Side-chain changes in a minibinder for a DinB family protein

The target was a DinB family protein from Actinomycetes: MVPGFDEADRPALLAALEYQRASVRSIVDGLSEEDWHTSVVPSGWTPAGLVTHLGGAERHWTCDVILADDPGHPFDEDFGDEPYDPDAPFVIDWASSKVLTYYRDQARQTDQMLAVTALDAAPRGRHGTAAGDQPMSVREIVLHLIEETAAHSGHLEIARELLDGKTRLGLR

The starting design was an 81-residue minibinder: GVDWEKLRKEFSEAFDEPDEVIALAIAPNRFIKENGLQKQSYEINDYFYGILAKYFKKGDLRDFRDEIVDDLIELFKKFAN

In silico complex, binder last:
Amino acid sequence: MVPGFDEADRPALLAALEYQRASVRSIVDGLSEEDWHTSVVPSGWTPAGLVTHLGGAERHWTCDVILADDPGHPFDEDFGDEPYDPDAPFVIDWASSKVLTYYRDQARQTDQMLAVTALDAAPRGRHGTAAGDQPMSVREIVLHLIEETAAHSGHLEIARELLDGKTRLGLR
Amino acid sequence: GVDWEKLRKEFSEAFDEPDEVIALAIAPNRFIKENGLQKQSYEINDYFYGILAKYFKKGDLRDFRDEIVDDLIELFKKFAN
């Protein structure tokens, strides 16, 4: 048993986050490269774009919000030079293996930080520009990551069925 | 060059903050940017958190301030050269 935090909810919160990440990985397992980059919705997001976005969400909440600093990632040069467009769909021209590597890297770094950080710790940075958009604690950040990953897992599950007919209904 | 005295002081002073892990983690990110090590950022952070986890298994990180600072300085010296 590791000496550590006296936080009764920590095991459940961390398990819930990993459960959602595992769901994401399971839903996309076996997708063809073509389907990874095919949108089934008018807005245009693709599985590759959405999974990369989930890695970006973990990075944003840990680096930009908790630490107020982001050291970068080896793949940063590969995001391209297009001007930022908040209305653009989640898309990326990366092989699926690179998308999954990026997601795993960010998730692992989140877990490493959380293993030694109190859930009641106060972040040094901020999310958004309005006072009402700020998280109150690391715990609230973990809750947000669970919610966001679960929502996008649902989006991916529908997309998976539309793309190649595979479903996981009843497995989770 | 890297100002090792300044970095050691930053690490040591981080233990005086209420959330010492968050305070400690800022220095690796700054070191990476200041030394052009962005391609190694994930590896450096992996070792950084590995050091913290090693001492966290033994008890309160604050009780291991000097040992942690020594290990962190040695880590960053490996990447500075």
């Amino acid at each position: 048993m590791v000496p550590g935090f006296d936080e009764a909810d920590r095991p459940a919160l961390l398990a819930a986050l990993e459960y959602q990440r595992a769901s994401v990985r399971s839903i996309v397992d076996g997708l063809s490269e073509e389907d990874w980059h095919t949108s089934v919705v008018p807005s245009g997001w693709t599985p590759a774009g959405l999974v990369t976005h989930l890695g970006g969400a973990e990075r944003h909440w840990t680096c930009d919000v908790i630490l107020a600093d982001d050291p970068g990632h080896p793949f940063d040069e590969d995001f391209g030079d297009e001007p930022y467009d908040p209305d653009a769909p989640f898309v990326i021209d990366w092989a699926s293996s690179k998308v999954l590597t990026y997601y795993r890297d960010q998730a692992r770094q989140t877990d490493q930080m959380l293993a030694v950080t109190a859930l009641d710790a106060a972040p040094r940075g901020r999310h958004g520009t309005a006072a009402g958009d700020q998280p109150m604690s690391v715990r609230e950040i973990v809750l947000h990551l669970i919610e966001e990953t679960a929502a996008h897992s649902g989006h991916l599950e529908i997309a998976r069925e539309l793309l190649d007919g595979k479903t996981r209904l009843g497995l989770r | 060059g890297v100002d090792w005295e300044k970095l050691r002081k930053e690490f040591s002073e981080a233990f005086d903050e209420p959330d010492e892990v968050i305070a400690l983690a800022i220095a690796p990110n700054r070191f990476i940017k200041e030394n052009g090590l962005q391609k190694q950022s994930y590896e450096i952070n992996d070792y950084f958190y590995g050091i913290l986890a090693k001492y966290f298994k033994k008890g309160d990180l604050r009780d291991f301030r000097d040992e942690i600072v020594d290990d962190l300085i040695e880590l960053f010296k490996k990447f500075a050269n």

All structures and binding effects described here were computed, and none was measured.

The site on the target combined helical surface with neighbouring loops. It offered hydrophobic side chains (F5, I66, L67, M113, V116), a polar helical stretch (D105 to Q112), and a loop carrying the acidic D69 and the ring of P71. The binder met it mainly through helices 2 and 3. Each step made a mutation in the working design, the highest-ranked binder up to that point, and was judged against it.

The first step was R30K in binder helix 2, where the arginine only grazed target D69. The ranking was essentially unchanged, and R30 stayed. Lysine was just as marginal a partner for D69, so the exchange of positive side chains probably had little to alter.

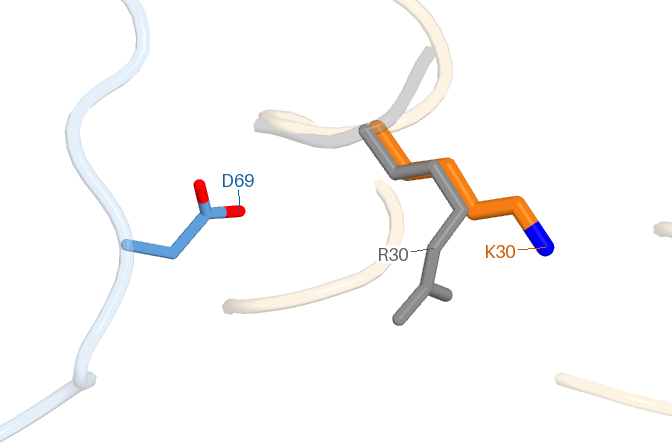
R30K beside target D69, with the old side chain in gray, the new one in orange and the target in blue. Dashes in these pictures mark polar contacts in a single prediction; the text goes by what most predictions agree on, which may be fewer bonds.

D46V replaced a helix 3 aspartate that formed a salt bridge with target R108 and a hydrogen bond with target Q112. The predicted effect was neutral, and the mutation was not kept. Valine rested against R108 and hydrogen-bonded to Q112 through its backbone, while some packing changed elsewhere. These contacts may have offset the lost charge pair.

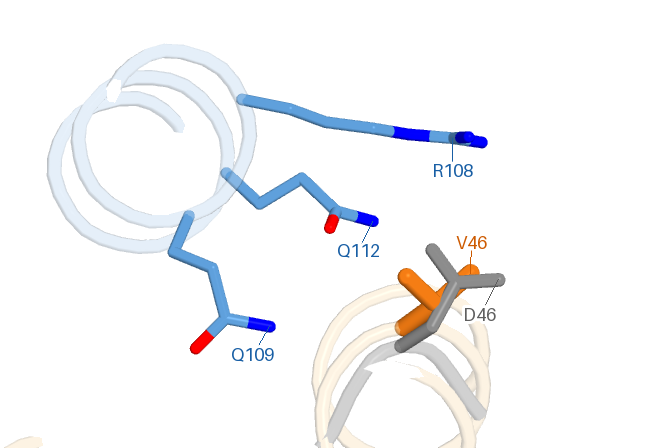
D46V with target R108, Q109 and Q112.

Next came Y42R, at a helix 3 tyrosine lying against target D105 and Q109. This variant ranked far lower. Arginine made a salt bridge with D105 but also came close to the positive target R108. The binder shifted, and its D19 lost a hydrogen bond to the backbone of target A122. Charge repulsion and loss of the ring plausibly outweighed the new salt bridge.

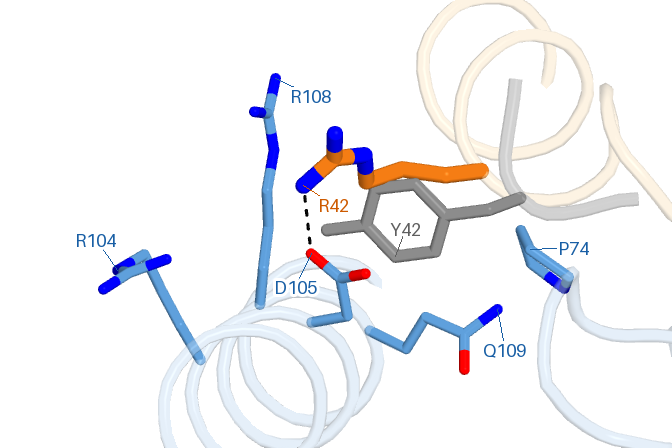
Y42R with target P74, D105, R108 and Q109.

In helix 2, V21W changed a valine in contact with target V116. The mutant was predicted to bind worse. Tryptophan met target T117 instead, while binder D19 lost its hold on target A121 and A122, and binder I22 parted from target I66. The bulky indole probably could not fit without displacing its neighbours.

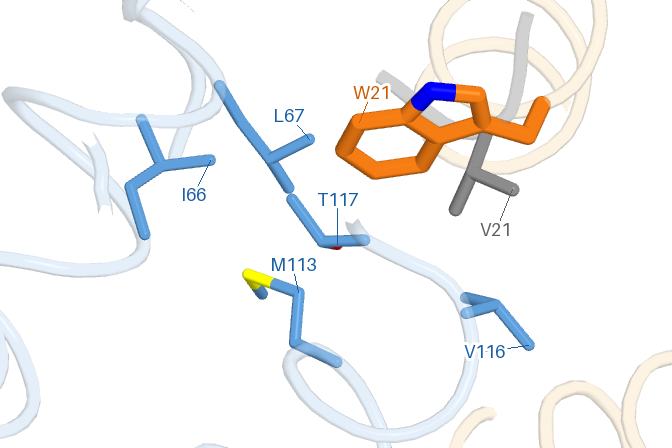
V21W with target I66, L67, V116 and T117.

F56H altered a helix 3 phenylalanine that touched target G4, F5 and V116. The predicted effect was positive, and H56 entered the working design. Histidine kept the F5 and V116 contacts, though not G4. Elsewhere, binder Y42 reached target P74 and binder D46 gained a hydrogen bond to target Q109. A smaller, more polar ring may have let the helix settle more favorably along the target.

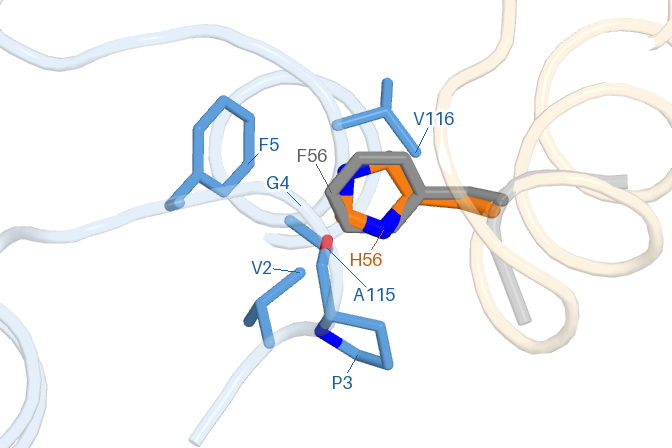
F56H with target G4, F5 and V116.

On this new background, Y49T replaced the helix 3 tyrosine lying across target Q112, M113 and V116. It was expected to hurt binding severely. The binder could no longer be placed reliably, leaving no new contacts to interpret. Threonine was presumably too short to cover the same surface.

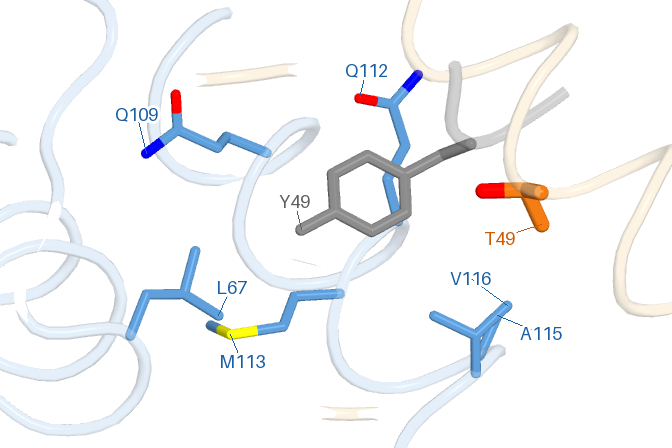
Y49T with target Q112, M113 and V116.

A53S added a hydroxyl to a helix 3 alanine at the fringe of target V116. The design ranked lower. Serine also made only glancing contact, and the hydrogen bond from binder D46 to target Q109 disappeared. A polar group beside a hydrophobic residue, or serine's weaker preference for helices, could have been responsible, but the contacts gave no clear answer.

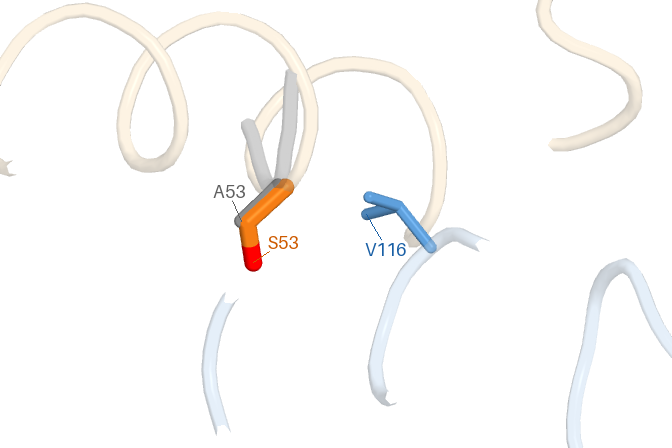
A53S beside target V116.

Y49M returned to the tyrosine covering target Q112, M113 and V116. Predicted binding was much worse, and again no dependable placement emerged. Methionine is long and hydrophobic but flexible, which suggested that this surface needed the breadth and rigidity of a ring.

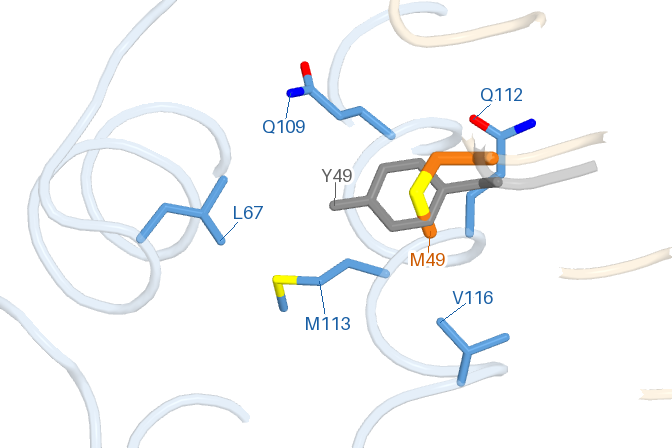
Y49M with target Q112, M113 and V116.

Y49F removed only the hydroxyl of the same tyrosine. The predicted effect was negative, though less so than with threonine or methionine. Phenylalanine preserved the contacts with target Q112, M113 and V116, but the hydrogen bonds from binder D19 to target A122 and from binder D46 to target Q109 were lost. The ring thus appeared to secure the binder's placement. The hydroxyl seemed to add something too, although it had no evident bonding partner.

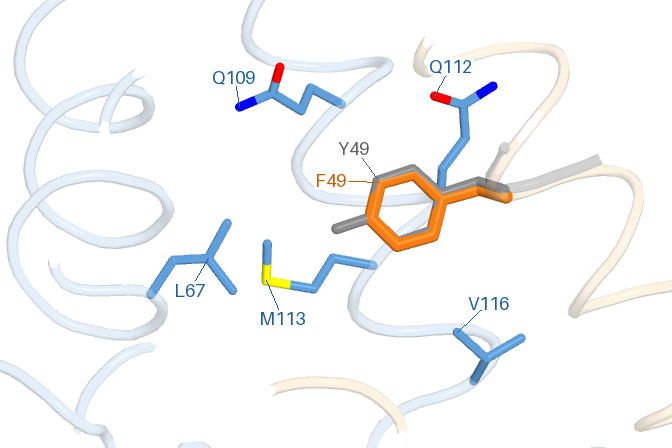
Y49F with target Q109, Q112, M113 and V116.

H56L exchanged the binder histidine next to target F5 and V116 for leucine. It ranked far below the working design. Leucine touched the same residues and binder K39 gained contact with target P74, while binder D46 lost its bond to target Q109. These small changes did not explain so large a drop. Since histidine also outranked phenylalanine, a compact polar ring may have mattered more here than hydrophobicity.

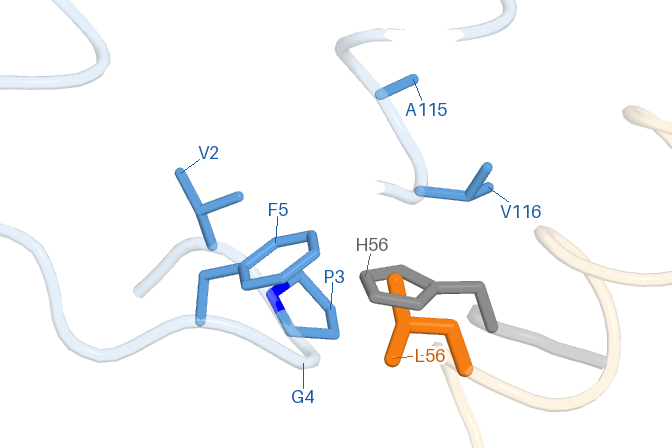
H56L with target F5, A115 and V116.

N29R changed a helix 2 asparagine that hydrogen-bonded to the backbone of target D69 and sat against both that residue and target P71. The mutation was expected to hurt. Arginine retained the packing but lost the hydrogen bond, although binder N45 gained one to target Q109. The short amide probably matched the loop backbone in a way that a long side chain could not, even with a charge opposite to that of D69.

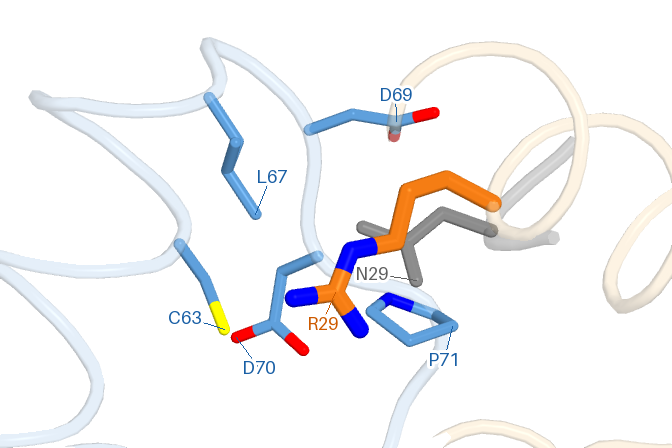
N29R with target D69, D70 and P71.

L52V shortened a helix 3 leucine that rested on target V116. The variant ranked lower. Valine still reached V116, but binder D46 lost its hydrogen bond to target Q109. Being shorter and branched close to the backbone, valine may have filled the space less well and been less suited to the helix.

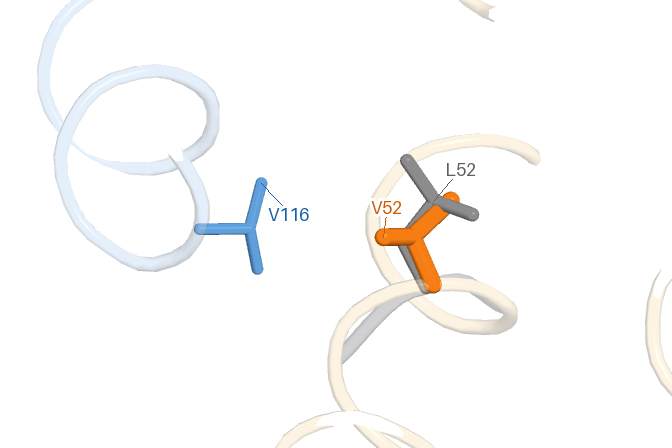
L52V beside target V116.

The next step, Y42H, changed a binder tyrosine that by now contacted target H73, P74, D105, Q106 and Q109, with a hydrogen bond to Q106. The predicted effect was strongly negative. Histidine reached only D105. Binder I32 also left target P71, and binder D46 lost its bond to Q109. Together with Y42R, this suggested that tyrosine's full ring and hydroxyl were needed to span the target's loop and helix.

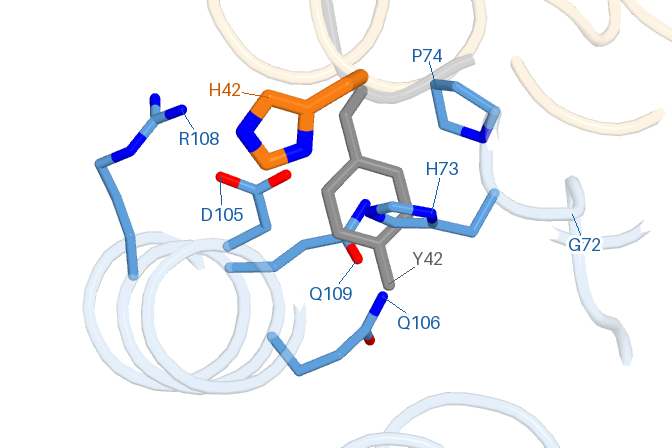
Y42H with target H73, P74, D105, Q106 and Q109.

A25L enlarged a helix 2 alanine facing target L67. This design was predicted to bind far worse. Leucine still touched L67, and binder N29 gained a hydrogen bond to target D69, but binder D19 came away from target A121 and A122, and binder I22 from target I66. V21W had produced the same losses, so extra bulk on this face probably wedged the start of the helix off the target.

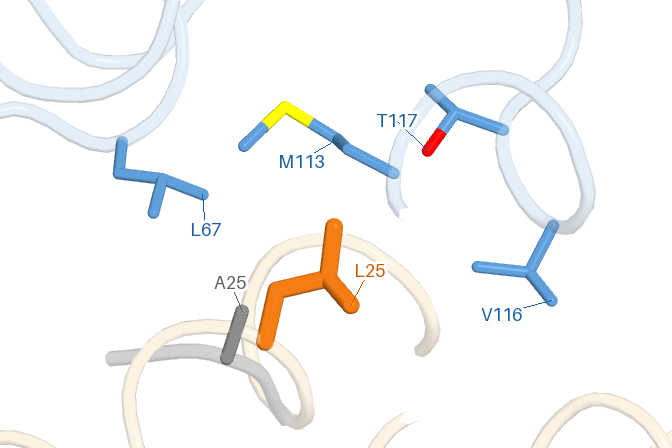
A25L with target L67, M113 and V116.

K33R replaced a helix 2 lysine that formed a salt bridge with target D69. It ranked higher and joined the working design. Arginine kept the salt bridge, binder I26 gained contact with D69, and binder Q38 hydrogen-bonded to the backbone of target P71. In exchange, binder S41 lost its bond to the backbone of target G72, and binder Y42 its contact with target H73. The broader charged group of arginine may have seated this loop more favorably.

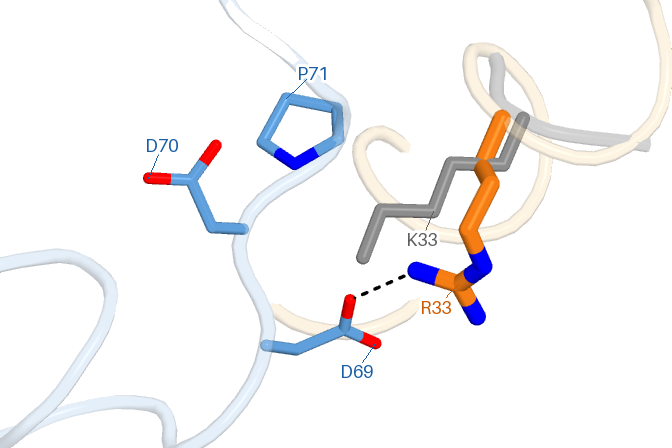
K33R with target D69, D70 and P71.

The best design overall carried F56H/K33R and ranked far higher than the start, with a confidently predicted interface: GVDWEKLRKEFSEAFDEPDEVIALAIAPNRFIRENGLQKQSYEINDYFYGILAKYHKKGDLRDFRDEIVDDLIELFKKFAN

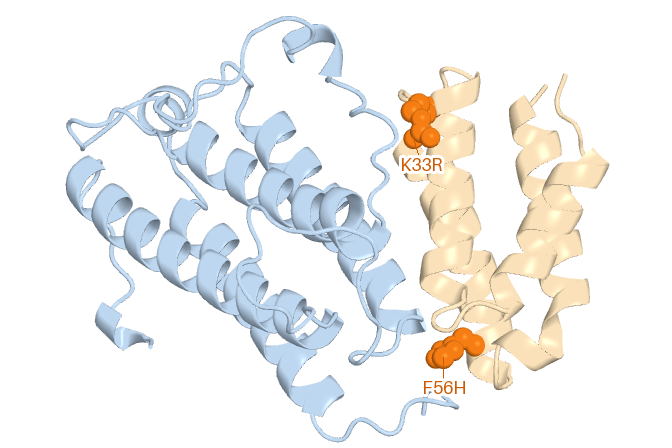
The final complex, with the target in pale blue, the binder in pale orange and the side chains of binder R33 and H56 as orange spheres.

For this target, the predictions favored a helix 3 anchored by tyrosines: binder Y49 across target Q112, M113 and V116, and binder Y42 between target P74 and the helix around Q106. Every replacement tried at either position ranked lower, even the aromatic ones. Around target V116, they preferred histidine at binder position 56 over phenylalanine or leucine, leucine over the shorter valine at 52, and alanine over serine at 53.

On helix 2, they favored small hydrophobic side chains at binder positions 21 and 25, asparagine at 29 to bond to the backbone of target D69, and arginine at 33 to pair with its charge. Binder positions 30 and 46 each tolerated the one change tried. The changes to avoid, by these predictions, were adding bulk where helix 2 already lay close to the target, trimming the tyrosines, and placing a positive charge beside target R108.